User: What is the target, and where does the binder sit?

Advisor: The target is an Abi family protein from Bifidobacterium, possibly a single domain of it. The site is mostly helical, a stretch of leucines and aromatic side chains bordered by charged residues.

User: Here is the target sequence: MSLRKPYRSVNEQLRILRSRGMAVDAGAGHVLRREGYYPIVNGYKDLFLDRKACLTAGDDRYGTGARFDDLYALFLFDRELRELLFSSITRAEAALKAVCAHEFTGLHPDEVNPYLNPDYYDSRCRRAPWH

The starting design is a three-helix minibinder of 73 residues: SNFFEVLMAAEEALPVLRSPDEDEAERKLEKLYDAAEEFLNSDEEQDPDDRETAERMARLAKQQLRYIERRRQ

Modelled complex:
Amino acid sequence: MSLRKPYRSVNEQLRILRSRGMAVDAGAGHVLRREGYYPIVNGYKDLFLDRKACLTAGDDRYGTGARFDDLYALFLFDRELRELLFSSITRAEAALKAVCAHEFTGLHPDEVNPYLNPDYYDSRCRRAPWH
Amino acid sequence: SNFFEVLMAAEEALPVLRSPDEDEAERKLEKLYDAAEEFLNSDEEQDPDDRETAERMARLAKQQLRYIERRRQ
Repeated sequence: MSLRKPYRSVNEQLRILRSRGMAVDAGAGHVLRREGYYPIVNGYKDLFLDRKACLTAGDDRYGTGARFDDLYALFLFDRELRELLFSSITRAEAALKAVCAHEFTGLHPDEVNPYLNPDYYDSRCRRAPWH
Repeated sequence: SNFFEVLMAAEEALPVLRSPDEDEAERKLEKLYDAAEEFLNSDEEQDPDDRETAERMARLAKQQLRYIERRRQ
């Protein structure tokens, strides 16, 4: 469900970002409207803040050269890297389960838990071509 | 193997990208880029899905490294 009581309009959000030192281009408004201010800005701002300026101001201050495009790129990078990592691990896990299920059926299944890491019990589960 | 090293480097990079420690983030991104490029440049036969994943991770890491370098200028 979208926010029923937005704290500020997108134009006001852009002005806040600029007043805090972030360079903001024309496309930022569309991104903020689609993704939301908090998930993008509060989720990823730490690499862009100037810590000394923040302490002096008692509020968020972005460092020289901070750009909304870079912040959004970090948001997309984090999301895409997580998706790539998850899909790769899932493929590897499925392949490993298939190999270990065949080997464990031959080993005495009542003595081996097939959900355990195969490195636990038998190097014969390593007959797969990746090693 | 080499692809497993790419996945480990990616997993190590995720938590530091939200950290204010820009030097650590740069080191982790460089490790990811290097691992991905080493995998891509190996002479061994590769799973096409693994190769595509490494290519995308290398591009992502390099793009973020360029953003970090720009902010330091």

How are its mutants judged?

Advisor: Each is made from the incumbent, the best design so far, and compared with it. Replacements carry forward only when a mutant becomes the incumbent. All structures and changes in binding are computed, with none measured.

User: What do L60V and Q64S do together in the binder's third helix?

Advisor: This mutant is predicted to bind more weakly. Val60 keeps leucine's contact with target Phe77 but no longer reaches Glu80, and Ser64 only grazes target Leu74, where glutamine rests. Shorter side chains probably loosen the fit, though the pair alone cannot show which matters.

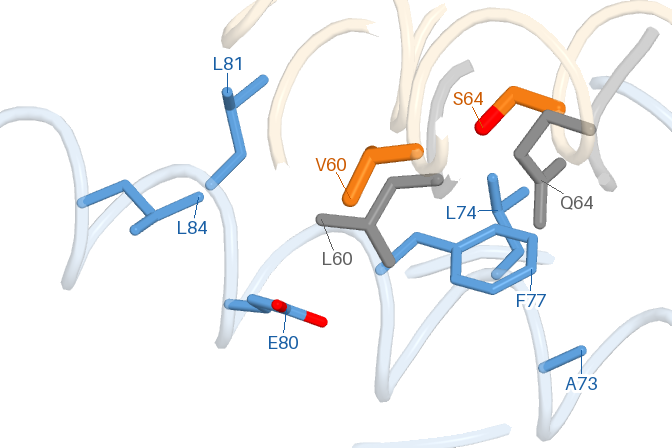
L60V and Q64S near target Leu74, Phe77 and Glu80, with old side chains gray, new ones orange and target residues blue. Dashes in these pictures mark polar contacts in a single prediction; only those that persist from model to model count as bonds in the text.

User: What about L17M, in the first helix?

Advisor: Predicted affinity is much higher, and this mutant becomes the incumbent. Methionine lies against target Leu74 and Phe77, just as leucine does. Its flexible, unbranched chain may fit them better, but the contacts hardly explain so large a gain. Binder Arg71 also gains a salt bridge to target Asp70, while binder Arg18 loses its bridge to Asp78.

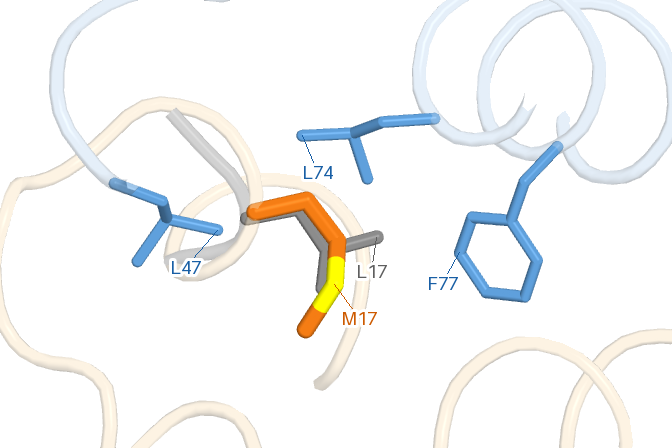
L17M beside target Leu47, Leu74 and Phe77.

User: And M17L combined with E55R, in the third helix?

Advisor: The predicted effect is strongly negative. The restored Leu17 touches target Phe77 but here misses Leu74, and neither glutamate nor arginine at binder position 55 makes a lasting target contact. Given the previous mutant, losing methionine is the likelier cause.

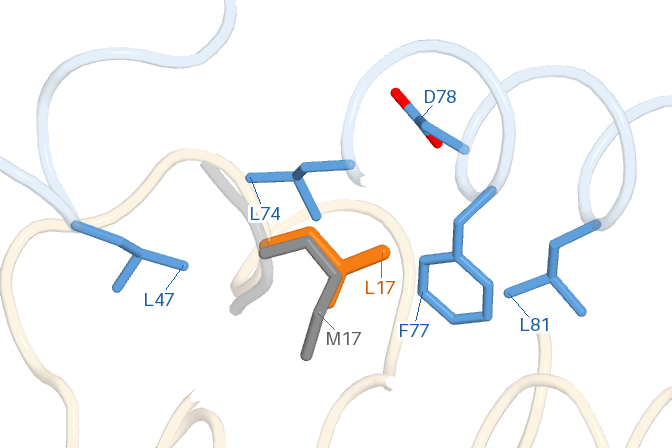
M17L with target Leu74, Phe77 and their neighbours.

User: How does A10I fare in the first helix?

Advisor: It is expected to be a much weaker binder. Alanine touches target Leu81, and isoleucine adds Leu85, but binder Leu32 loses its own contact with Leu81. A bulky, branched side chain may prop apart surfaces that alanine lets close.

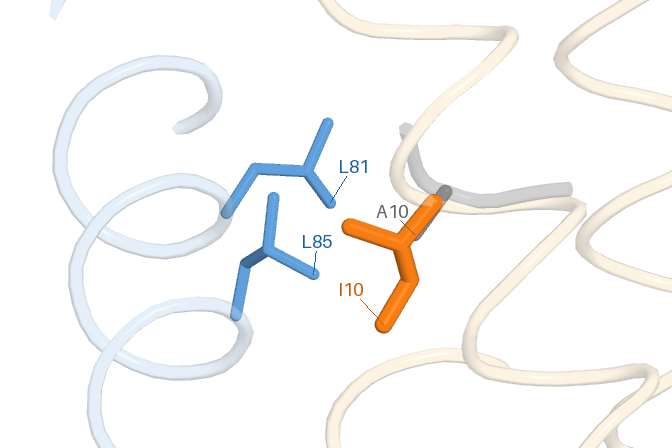
A10I facing target Leu81 and Leu85.

User: What happens with L14D, one turn along?

Advisor: Predicted affinity is about the same, so Leu14 stays. Leucine lies against target Leu81 and Arg82, whereas aspartate forms a salt bridge with Arg82 but sits near the negative Asp78. The attraction may offset the repulsion and lost packing.

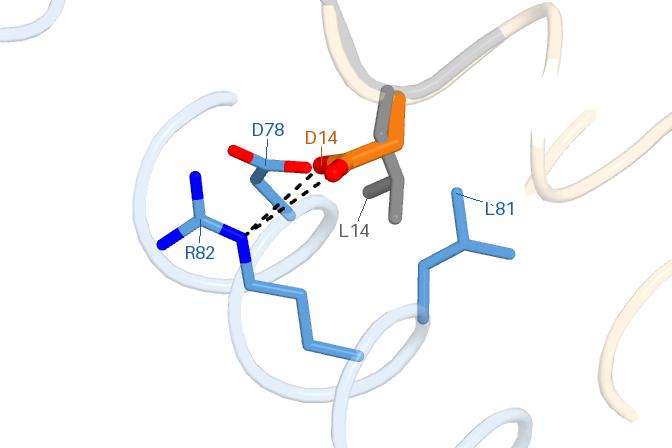
L14D near target Asp78, Leu81 and Arg82, with the old binder overlaid on the new pose.

User: Suppose L14R comes with Q64W?

Advisor: That mutant is predicted to bind far more weakly. Arg14 pairs with target Asp78 but approaches the positive Arg82. Trp64 spreads onto target Leu47, Phe48 and Asp70, giving up glutamine's contact with Phe77 and its hydrogen bond to the Ala73 backbone. Either replacement could be responsible.

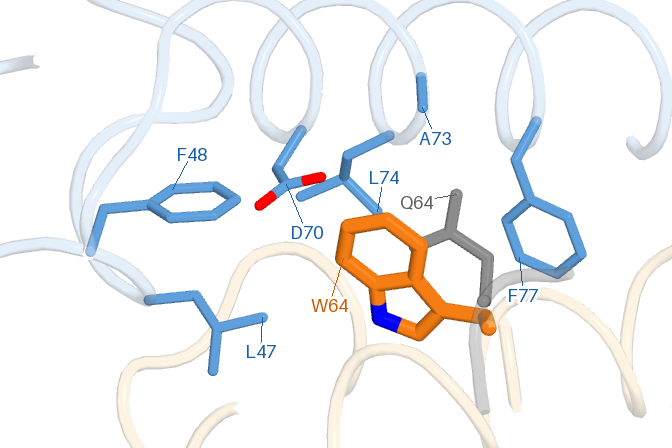
Q64W among target Leu47, Phe48, Asp70, Ala73, Leu74 and Phe77.

User: And L14D with Q64R?

Advisor: Predicted affinity is much lower. Asp14 again sits near target Asp78, now without the bridge to Arg82. Arg64 still meets target Leu74 and Phe77 but lacks the backbone hydrogen bond. Since L14D alone changes little, suspicion falls on Q64R or the combination.

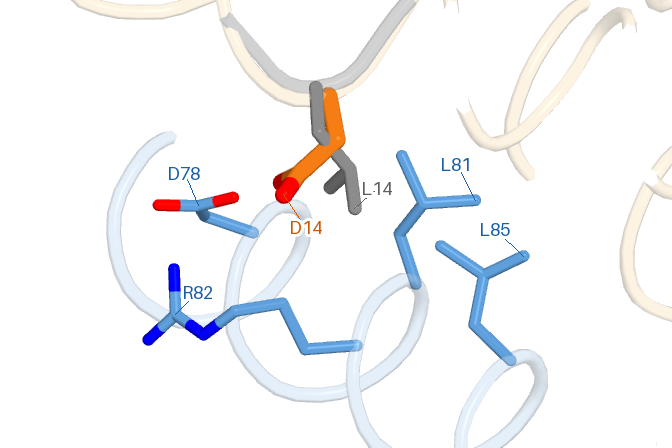
L14D beside target Asp78, Leu81, Arg82 and Leu85, with the old binder superimposed on the new pose.

User: What does Q64V do by itself?

Advisor: It has a large negative predicted effect. Valine only brushes target Leu47 and Leu74, losing both the hydrogen bond to Ala73 and the contact with Phe77. This isolates binder position 64 and suggests that it needs enough length to reach the target.

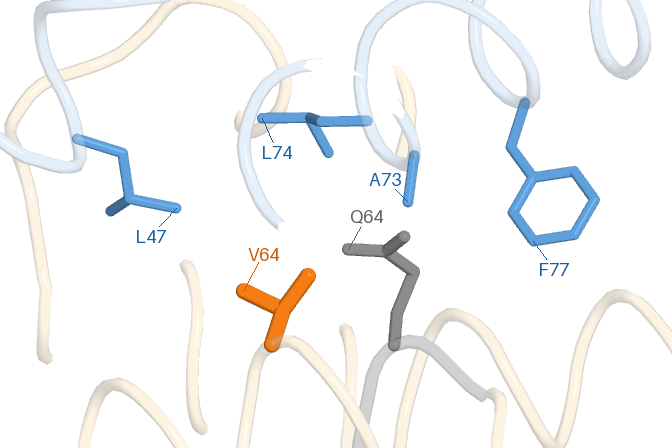
Q64V with target Leu47, Ala73, Leu74 and Phe77.

User: How about L14F, in the first helix?

Advisor: A weaker binder is expected. Phenylalanine keeps target Leu81 and Arg82 and adds Asp78, but binder Leu7, Leu32 and Gln64 each lose contact with a target leucine. The rigid ring may disturb the fit elsewhere.

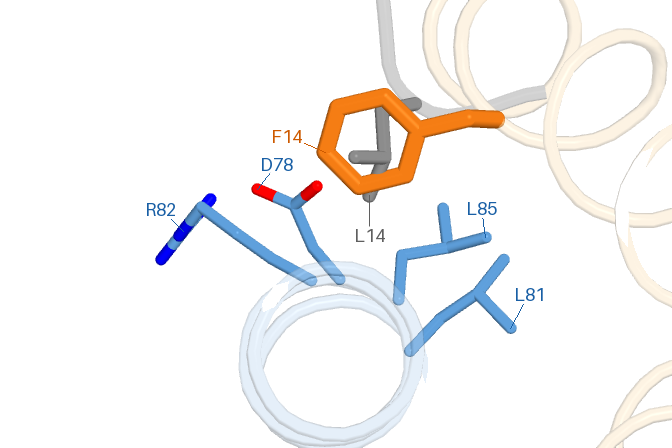
L14F against target Asp78, Leu81, Arg82 and Leu85.

User: What of A25T in the second helix, with T53N in the third?

Advisor: The pair is predicted to bind much more weakly. Thr25 loses alanine's contact with target Leu47. Asn53 stays against target Leu84, like threonine, and adds a hydrogen bond to Ser88. Binder Arg71 also parts from target Phe48 and Asp70. The losses may outweigh the new bond, but neither replacement can be singled out.

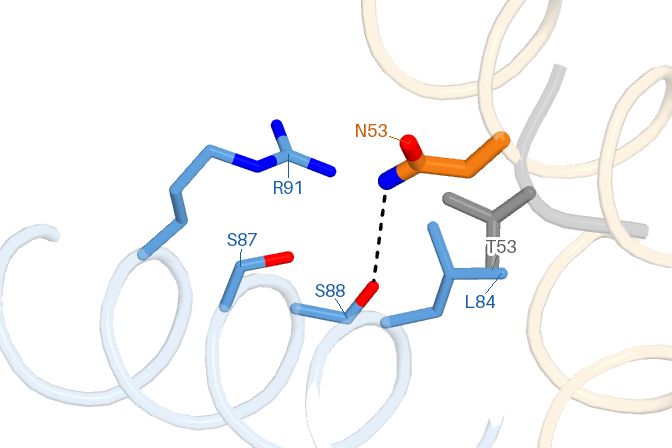
T53N near target Leu84, Ser88 and Arg91.

User: What follows from R18L in the first helix and P20I in the adjoining loop?

Advisor: Predicted affinity is lower. Leu18 keeps arginine's contact with target Tyr44 and removes a positive charge near Arg82. Ile20, however, loses proline's contact with target Asp46 and scarcely reaches Leu47. Proline may help shape the loop, although this pair cannot establish that.

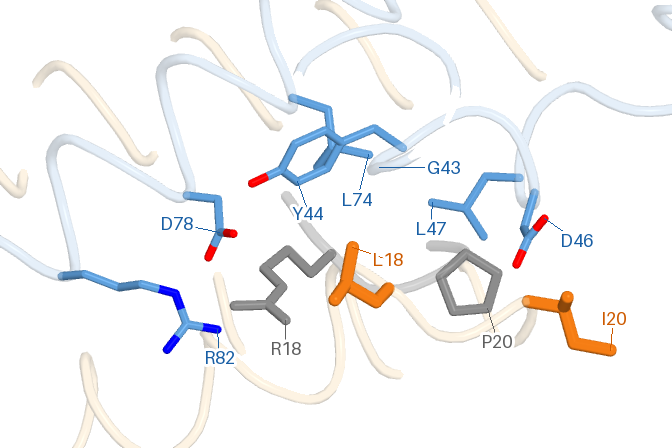
R18L and P20I with target Tyr44, Asp46, Leu47 and Arg82.

User: And A25K, in the second helix?

Advisor: The predicted effect is neutral, and Ala25 stays. Alanine rests on target Leu47, while lysine only skims it. Close contact there appears dispensable.

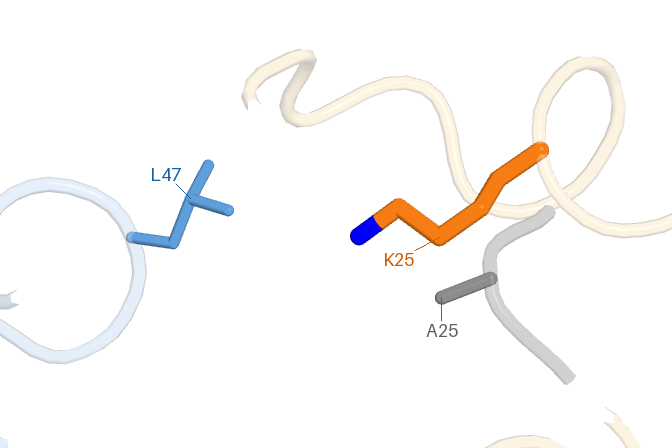
A25K beside target Leu47.

User: What do R56E and Y67R do in the third helix?

Advisor: This mutant is predicted to bind more tightly and becomes the incumbent, retaining Met17. Binder Arg67 keeps tyrosine's contacts with target Asp70 and Ala73 and adds a salt bridge to Asp70. Glu56 touches target Leu84, as arginine does. The new charge pair is a plausible reason, but the replacements are not tested separately.

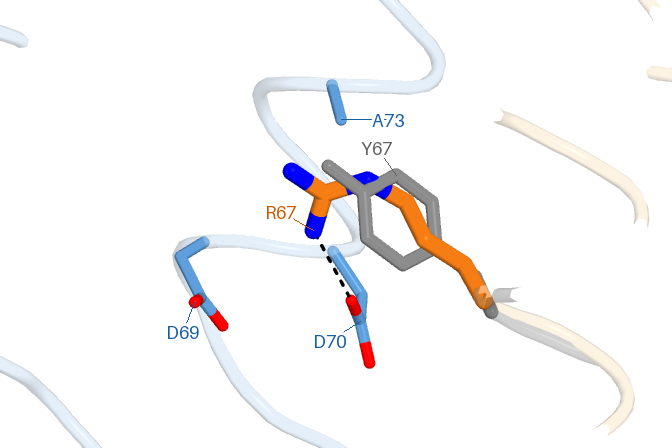
Y67R facing target Asp69, Asp70 and Ala73.

User: How does M17D fare in the first helix?

Advisor: Predicted affinity is essentially unchanged, so Met17 stays. Aspartate gives up target Leu74 and Phe77 and finds no stable partner, while binder Pro15 comes against those residues and Tyr44. That rearrangement may compensate by covering the same hydrophobic patch.

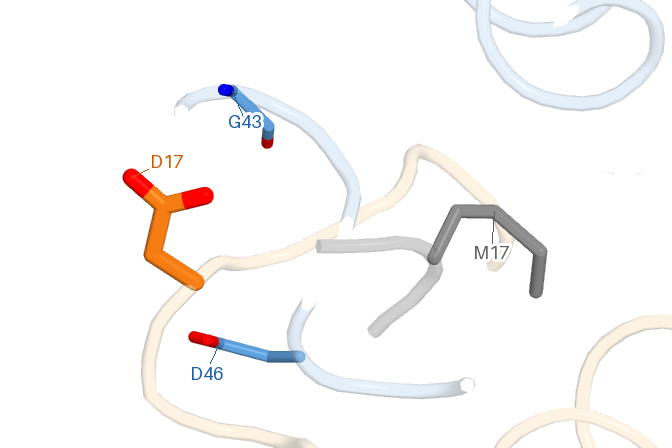
M17D with target Gly43 and Asp46, the old binder overlaid on the new pose.

User: What about R18M with M57W, in the first and third helices?

Advisor: The mutant is expected to be a far weaker binder. Met18 keeps target Tyr44 and adds Leu74, while Trp57 keeps target Leu81 and Leu84 but trades Leu85 for Glu80. The binder settles differently, and its Phe3, Pro20 and Leu32 lose contacts. Tryptophan's bulk may drive that movement, though Met18 could contribute.

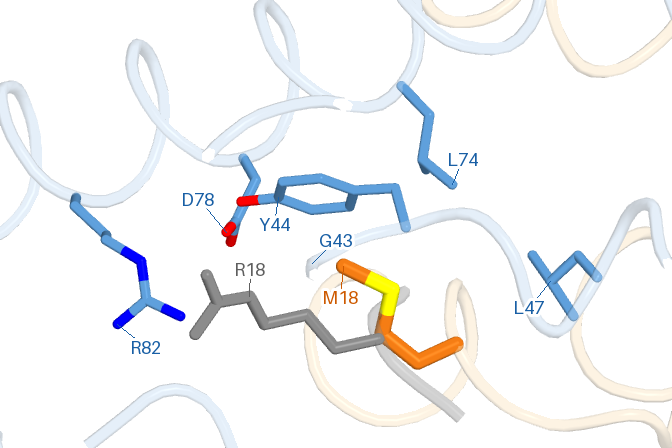
R18M near target Tyr44, Leu74, Asp78 and Arg82.

User: And A61L with Q64L, in the third helix?

Advisor: Binding is predicted to stay about level, and neither is kept. Leu61 rests against target Phe77, which alanine hardly reaches. Leu64 lacks glutamine's hydrogen bond but holds target Leu74 and Phe77. The bond thus seems replaceable, perhaps when extra hydrophobic contact makes up for it.

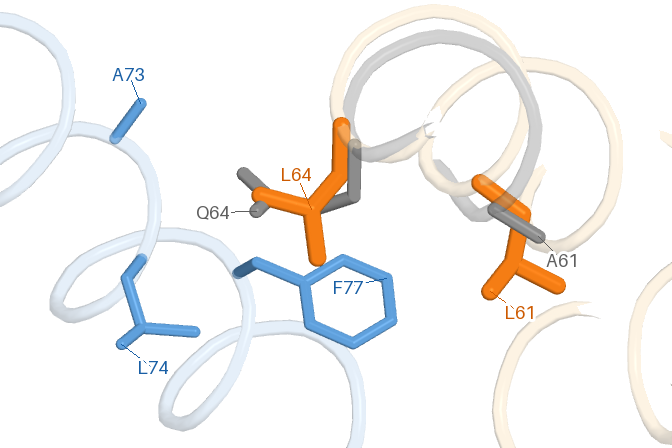
A61L and Q64L beside target Ala73, Leu74 and Phe77.

User: What does L7S do, early in the first helix?

Advisor: It makes little predicted difference, so Leu7 remains. Serine largely gives up leucine's contacts with target Leu85 and Ser88, while binder Thr53 gains a hydrogen bond to target Arg91. Either that bond compensates or the leucine contributes little.

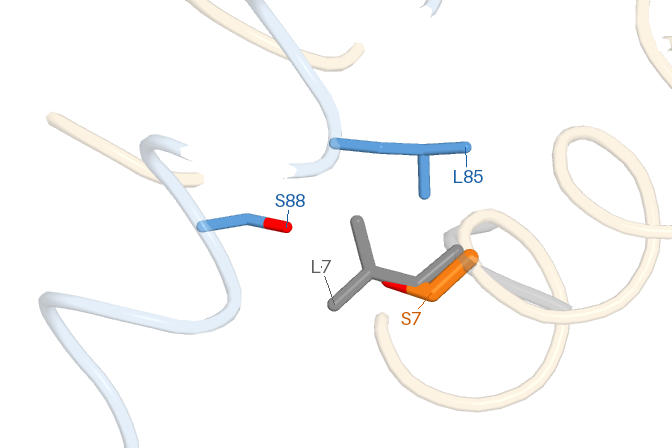
L7S next to target Leu85 and Ser88.

User: And L60V alone, in the third helix?

Advisor: This mutant is expected to bind about as well as the incumbent, which stands. Valine again keeps target Phe77 and loses Glu80. That points toward Q64S as the costly half of the earlier pair, although the surrounding design differs.

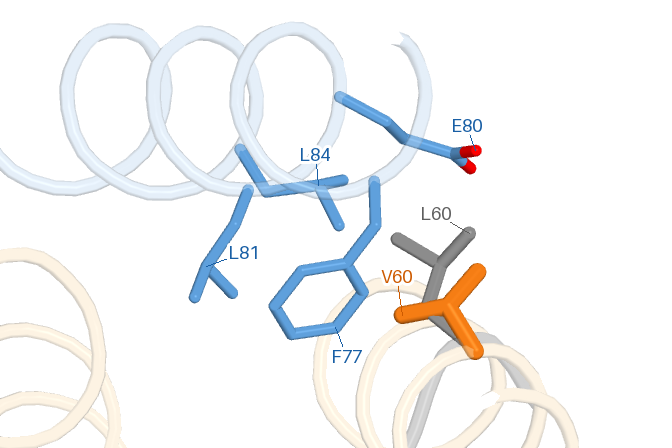
L60V among target Phe77, Glu80, Leu81 and Leu84.

User: Which design is best overall?

Advisor: The one carrying L17M, R56E and Y67R, which is predicted to bind far more tightly than the start, with a confidently modelled interface: SNFFEVLMAAEEALPVMRSPDEDEAERKLEKLYDAAEEFLNSDEEQDPDDRETAEEMARLAKQQLRRIERRRQ

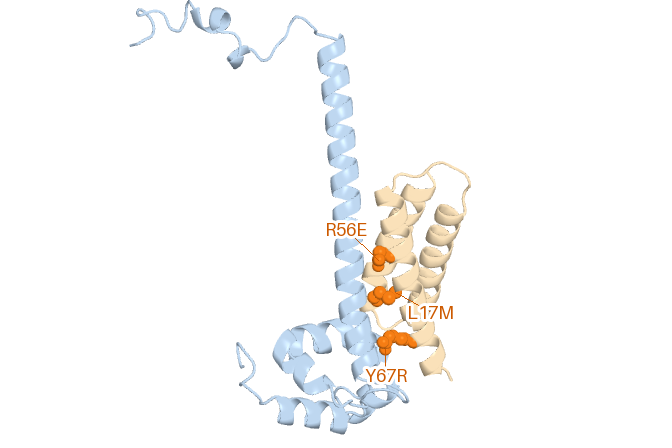
The whole final complex, with the target pale blue, the binder pale orange and the L17M, R56E and Y67R side chains as orange spheres.

User: So what does this target want from a binder?

Advisor: The predictions favor well-fitted hydrophobic side chains over target Leu74, Phe77, Leu81, Leu84 and Leu85, supplied by binder Ala10, Leu14, Met17, Met57 and Leu60. Position 10 does better small, and position 17 prefers methionine to leucine, although aspartate is tolerated there with a rearrangement. Position 64 suits glutamine, which reaches the target backbone, or leucine when accompanied by Leu61.

Around that core, the favored design pairs opposite charges: binder Arg67, Arg70 and Arg71 with target Asp70, and binder Asp50 with target Arg91. Binder positions 7, 25 and 60 allow some variation, and position 14 accepts aspartate.

The predictions argue against isoleucine at binder position 10, phenylalanine at 14 and valine at 64. Less certainly, because they appear only in pairs, they also disfavor serine, arginine or tryptophan at 64 and tryptophan at 57.